# Side-chain changes in a minibinder against a Proteus YadA-domain protein

The target was a YadA C-terminal domain-containing protein from Proteus.

Target sequence: MNDRIDENAKKANAGIASVAAMTNIPYVNYQKFSVGAGLGNYRNGNAIAVGMQYKLNENTHVRASTSWNSSDSAVFGGGIAIGW

Starting binder sequence: SEEELVAALLGLSSEEMAERLGRLAERDPRRALRVLREVARRLAERQFERNLRERRENGEGDEEAVERQREQAREFLANLDRIVDLVEAAIDSS

All structures and binding effects reported here were computed, and none was measured.

## Step 1: Glu15Asn, Ala18Ile and Arg50Leu

Binder residues Glu15 and Ala18, in helix 2, rested against target Pro26, while Arg50 in helix 3 touched target Asn46. In the variant, predicted binding was much weaker than in the starting design, which remained the reference. The binder could no longer be placed reliably, leaving the cause unclear.

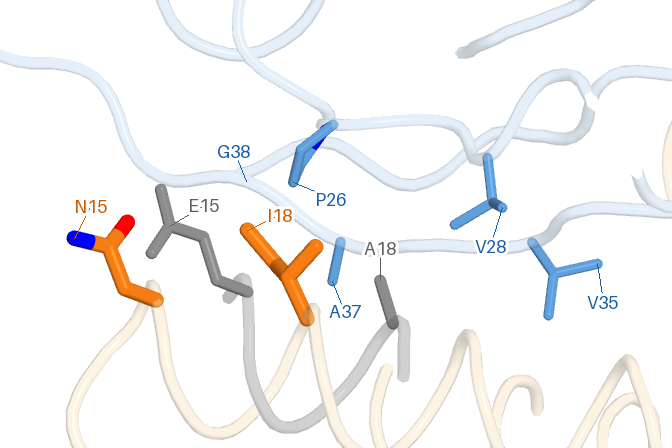
Ala18Ile and Glu15Asn near target Pro26, Val28 and Val35, with old side chains gray, new ones orange and target residues blue. Each close-up shows one of several predicted models, with close polar atoms joined by dashes; a bond that most other predictions lack is treated as absent in the text.

## Step 2: Arg55Lys, Asn58Arg and Gln72Lys

In helix 3, Arg55 formed a salt bridge with target Asp72, and Asn58 grazed target Lys10. Gln72, in helix 4, touched target Asp72 and Ser73 and hydrogen-bonded to the Ala74 backbone. Predicted affinity was higher, and this variant became the reference.

Lys55 preserved the salt bridge, Lys72 touched only Asp72, and binder Leu80 gained contact with target Val50. Extra positive charge near Asp72 may have helped, although Arg58 now faced the like charge of Lys10.

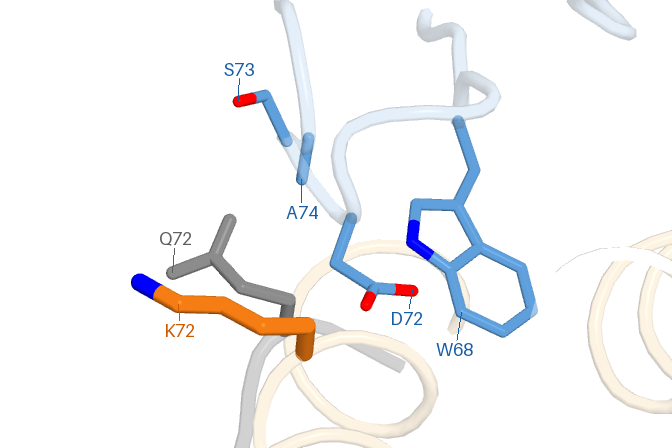
Gln72Lys beside target Trp68, Asp72, Ser73 and Ala74.

## Step 3: Arg58Glu, Gln69Met and Asn79Leu

Arg58 lay near target Lys10. In helix 4, Gln69 touched target Trp68 and Asp72, while Asn79 hydrogen-bonded to target Thr66 and touched target Phe76. The changes appeared detrimental to predicted binding and were dropped.

Glu58 gained a salt bridge with Lys10, but Met69 left Trp68 and Leu79 lost Thr66. These losses may have outweighed the new charge pair.

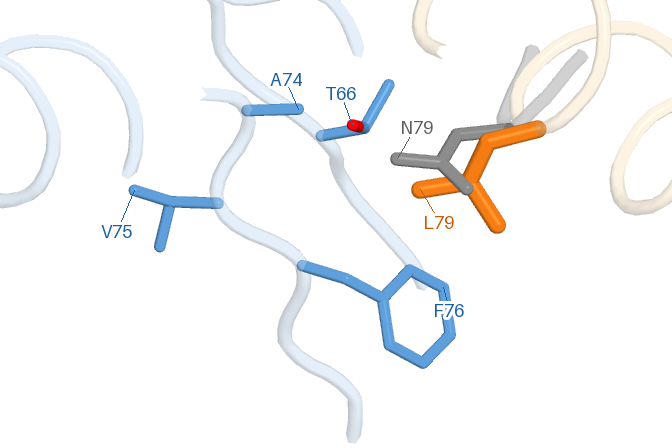
Asn79Leu beside target Thr66, Ala74, Val75 and Phe76.

## Step 4: Ala25Ser, Leu36Ile and Ala40Val

Ala25 in helix 2 brushed target Phe33, and Leu36 and Ala40 in helix 3 lay against target Val35 and Val50, respectively. Per the model, the changes probably lowered affinity, so the reference stood.

Ser25 hydrogen-bonded to target Gln31, and Ile36 and Val40 kept the original partners, but binder Leu21 lost Val35. The two β-branched side chains, which suit helices less well, may have disturbed the fit.

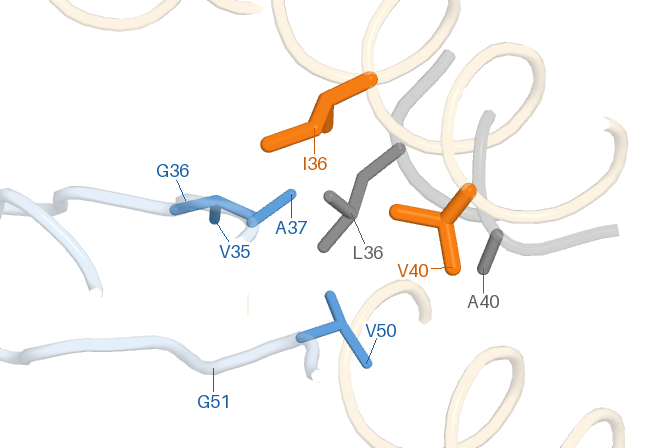
Leu36Ile and Ala40Val beside target Val35, Gly36 and Val50.

## Step 5: Glu15Asp, Lys72Leu and Leu80Glu

Glu15 contacted target Pro26, Lys72 target Asp72, and Leu80 target Val50. From what the model indicated, the combination likely diminished binding greatly, and it was discarded. No dependable binding arrangement emerged. Placing a carboxylate against nonpolar Val50 was one plausible cause.

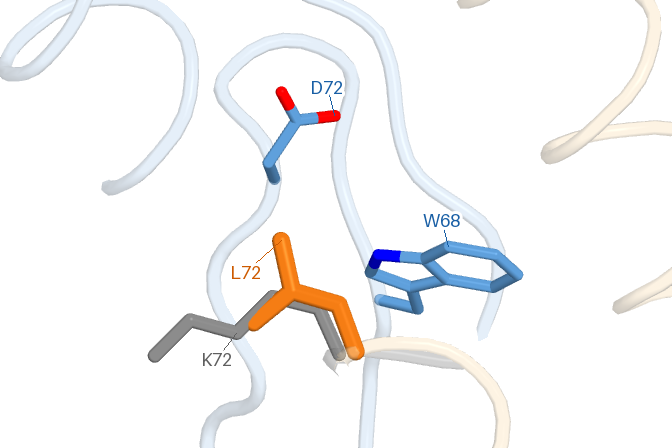
Lys72Leu near target Trp68 and Asp72.

## Step 6: Ser14Ala

Ser14, in helix 2, touched target Pro26 and hydrogen-bonded to the backbone of target Ala37. In the Ser14Ala variant, predicted binding was about as strong as in the reference, which was retained.

Alanine kept only the Pro26 contact, while binder Ala25 and Leu33 gained packing against target Phe33. The hydrogen bond therefore seemed dispensable, or was compensated.

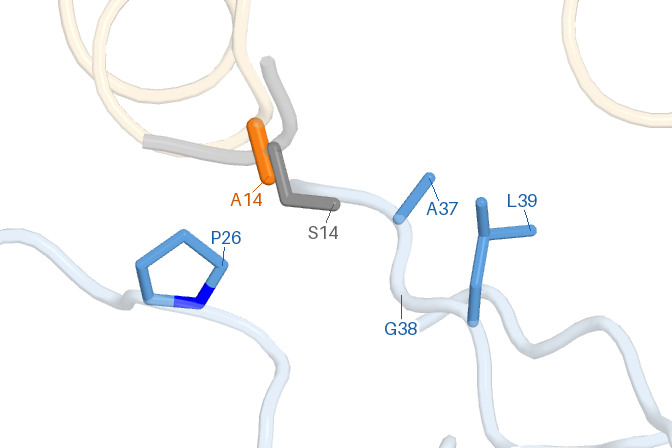
Ser14Ala beside target Pro26, Ala37, Gly38 and Leu39.

## Step 7: Glu75Asp, Asn79Gly and Leu80Glu

Along helix 4, Glu75 skimmed target Ala74, Asn79 engaged target Thr66 and Phe76, and Leu80 met target Val50. Predicted affinity was far lower than for the reference, and the variant was rejected.

Asp75 had no lasting partner, Gly79 scarcely reached Thr66, and Glu80 sat against Val50. A lost hydrogen bond, a helix-loosening glycine and a charge on a nonpolar surface could each have contributed.

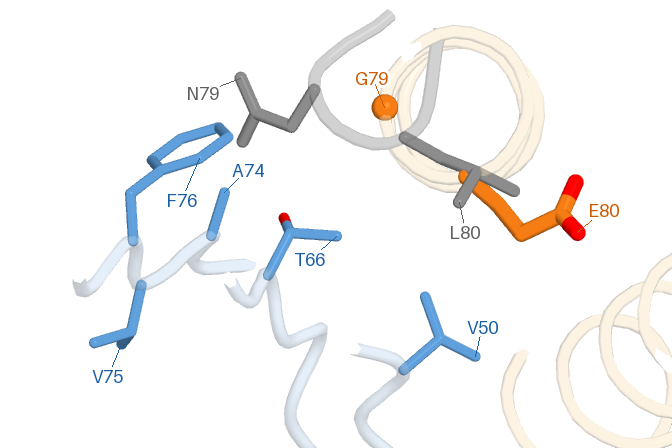
Asn79Gly and Leu80Glu near target Val50, Thr66 and Phe76.

## Step 8: Asn51Ser, Phe76Gln and Ile83Val

Asn51 in helix 3 hydrogen-bonded to target Asp72 and the Asn69 backbone. In helix 4, binder Phe76 covered target Ile48, Val50 and Thr66 through Trp68, while Ile83 covered target Met52, Ala64 through Thr66, and Phe76. The changes appeared severely detrimental to predicted binding and were not kept.

The binder's position became uncertain, probably because three well-connected side chains were shortened or made polar at once.

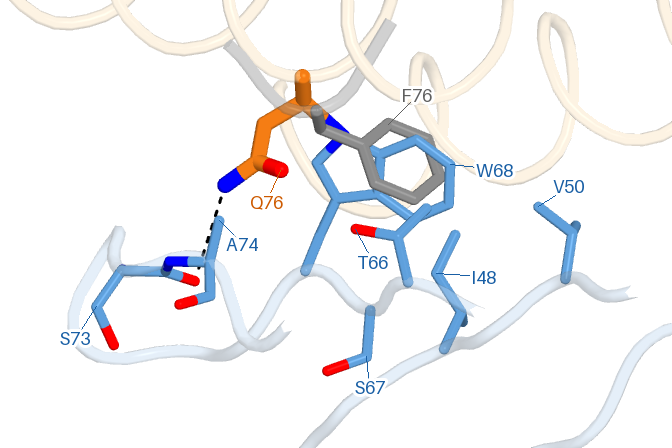
Phe76Gln near target Ile48, Val50, Thr66 and Trp68.

## Step 9: Leu36Phe

Leu36 touched only target Val35. Per the model, Leu36Phe probably boosted affinity substantially, and it entered the reference.

The ring reached target Val35, Gly36 and Val50, and binder Glu19 gained a hydrogen bond to target Tyr30. Because glycine lacks a side chain, the strand surface there probably offered a hollow that phenylalanine filled better than leucine.

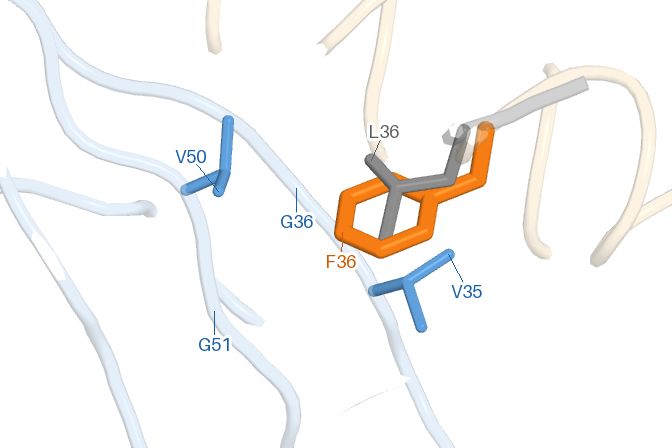
Leu36Phe beside target Val35, Gly36, Val50 and Gly51.

## Step 10: Leu80Val

Leu80 now only brushed target Val50 and Thr66. From what the model indicated, Leu80Val likely diminished binding, so leucine stayed.

Valine made the same marginal contacts, but binder Phe36 lost target Gly36, and binder Asn51 lost packing against target Ser70 and Asp72. Leucine may have supported the interface indirectly.

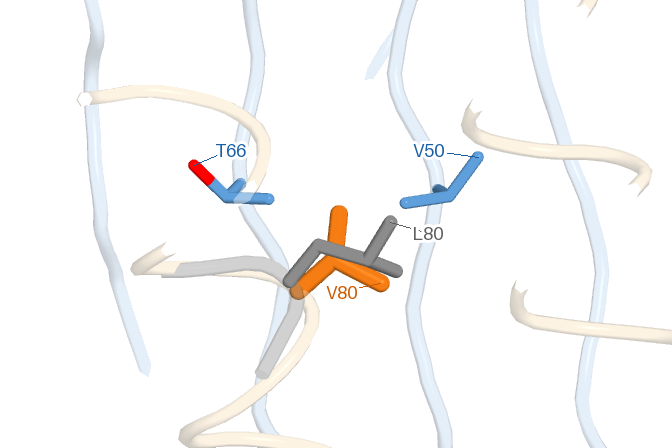
Leu80Val near target Val50 and Thr66.

## Step 11: Phe36Tyr, Phe76Tyr and Asn79Thr

Binder Phe36 lay over target Val35, Gly36 and Val50, binder Phe76 over target Ile48 and Thr66 through Trp68, and Asn79 hydrogen-bonded to target Thr66. In this variant, predicted binding was much weaker, and the reference was unchanged.

Tyr36 hydrogen-bonded to the backbone of target Gly36 and Gly51, but Tyr76 lost Ile48 and Thr79 lost Thr66. The new bonds perhaps failed to repay those losses and the cost of burying hydroxyl groups.

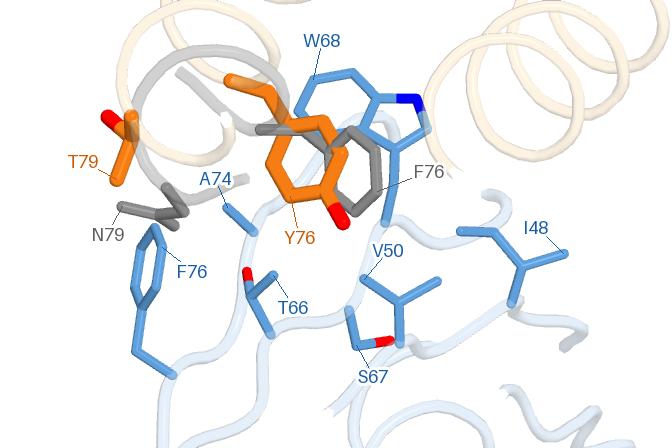
Phe76Tyr and Asn79Thr near target Ile48, Thr66, Trp68 and Phe76.

## Step 12: Arg58Glu, Gly61Leu and Ala73Arg

Arg58 faced target Lys10, loop residue Gly61 had no regular partner, and Ala73 in helix 4 touched target Trp68. Predicted affinity was lower than for the reference, and the changes were set aside.

Glu58 again paired with Lys10, Leu61 stayed clear of the target, and Arg73 kept Trp68. Binder Asn51 and Gln69 both lost target Asp72, possibly because the bulky arginine displaced them.

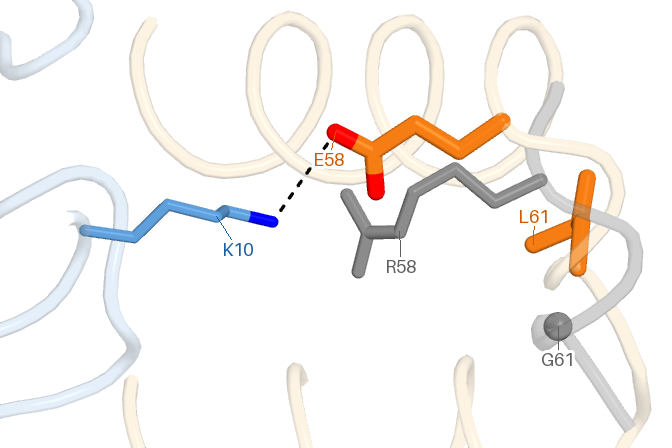
Arg58Glu and Gly61Leu with target Lys10.

## Step 13: Glu38Arg

Glu38, in helix 3, made no persistent target contact. Glu38Arg appeared inconsequential for predicted binding and was not adopted. Arginine also found no partner, consistent with a position outside the interface, although binder Arg50 lost contact with target Asn46.

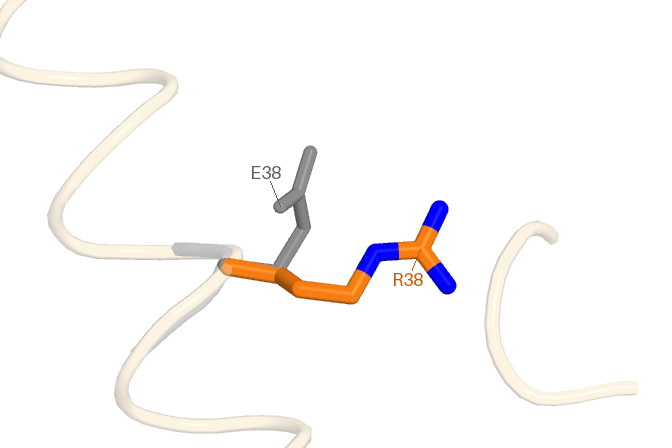
Glu38Arg, with no target residue close enough to be drawn.

## Step 14: Ser14Gln, Ala32Met and Ala90Leu

Ser14 engaged target Pro26 and Ala37, Ala32 in helix 3 lacked a stable partner, and Ala90 in helix 4 touched target Tyr54. Per the model, the changes probably boosted affinity, and all three were carried forward.

Gln14 kept its partners, including the backbone hydrogen bond, and added target Gly38 and Leu39. Met32 reached target Val35, and Leu90 added target Phe33. The longer side chains probably covered more nonpolar surface, though their individual shares were unresolved.

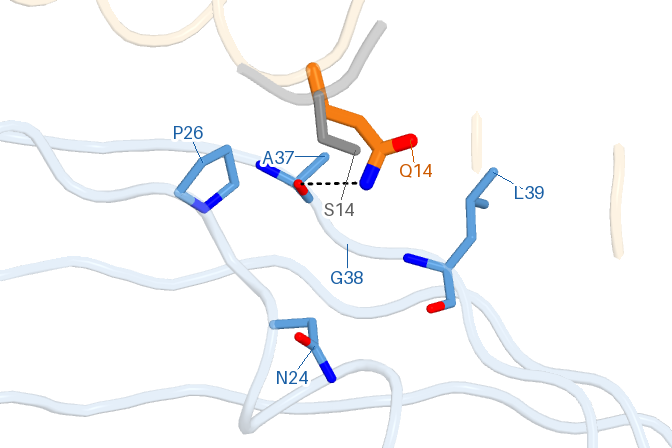
Ser14Gln beside target Pro26, Ala37, Gly38 and Leu39.

## Step 15: Glu19Ile, Phe48Ile and Asn51Asp

Glu19 in helix 2 hydrogen-bonded to target Tyr30, Phe48 in helix 3 grazed target Trp68, and Asn51 hydrogen-bonded to target Asn69 and Asp72. From what the model indicated, the combination likely diminished binding sharply, and it was abandoned.

Ile48 packed against Trp68, but Ile19 and Asp51 lost those hydrogen bonds. Aspartate lacks asparagine's donor group and was probably repelled by Asp72.

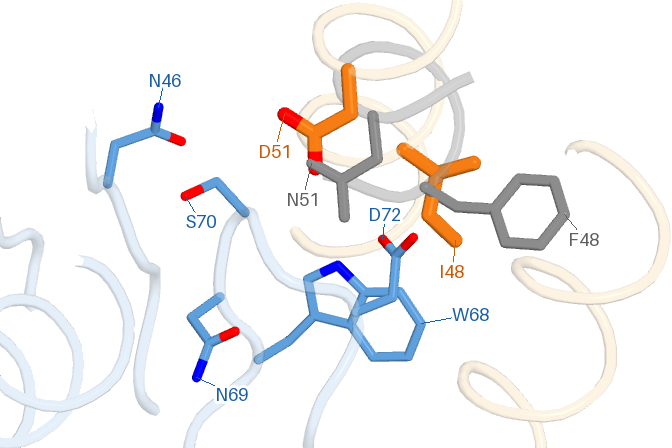
Asn51Asp and Phe48Ile near target Trp68, Asn69, Ser70 and Asp72.

## Step 16: Gly22Tyr, Lys55Asn and Gln69Arg

Gly22 in helix 2 lightly contacted target Gln31 and Phe33. Lys55 formed a salt bridge with target Asp72, which Gln69 also touched. In the variant, predicted binding was weaker than in the reference, which stood.

Tyr22 reached target Val28 and Tyr30 and hydrogen-bonded to the Gln31 backbone. The salt bridge passed from position 55 to Arg69, while binder Lys72 lost Asp72 and Leu90 lost Phe33. The gains apparently did not offset these losses.

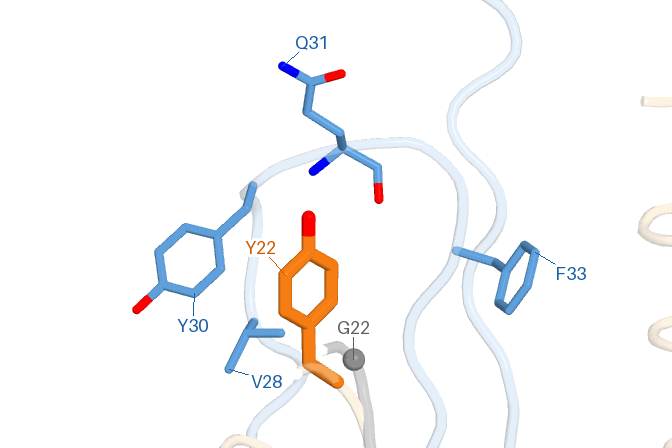
Gly22Tyr beside target Val28, Tyr30, Gln31 and Phe33.

## The final design and the target's preferences

The best design came from step 14 and was predicted to bind far better than the start. It carried Ser14Gln, Ala32Met, Leu36Phe, Arg55Lys, Asn58Arg, Gln72Lys and Ala90Leu.

Final binder sequence: SEEELVAALLGLSQEEMAERLGRLAERDPRRMLRVFREVARRLAERQFERNLREKRERGEGDEEAVERQREKAREFLANLDRIVDLVEALIDSS

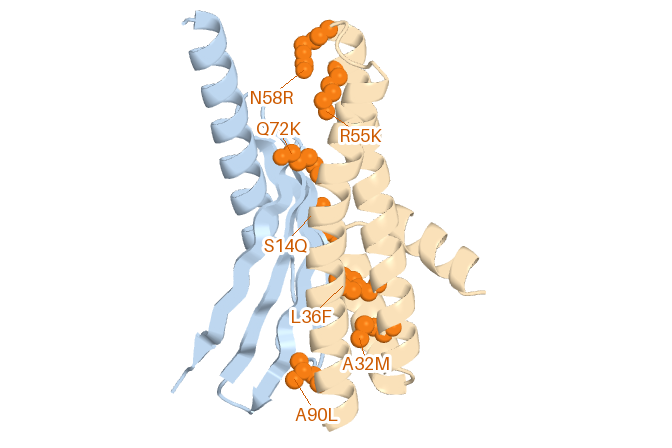
The final complex, with the target pale blue, the binder pale orange and side chains differing from the start as orange spheres.

The predictions favored broad nonpolar coverage of the target's strands. The clearest case was phenylalanine at binder position 36, over target Val35 and Val50. Binder Phe76 and Ile83 covered the surface around target Thr66, Met32 and Leu90 extended coverage at target Val35 and Phe33, and position 80 favored leucine over valine.

The favored polar residues were binder Asn51 and Lys55 at target Asp72, Asn79 at target Thr66, and Gln14 at the target Ala37 backbone, although this evidence came from combined changes. Positions 14 and 38 tolerated alanine and arginine, respectively.

The predictions disfavored combinations that put acids at binder positions 51 or 80, added hydroxyls to the rings at 36 and 76, or replaced Asn79. New salt bridges to target Lys10 or Asp72 did not rescue variants that gave up established contacts.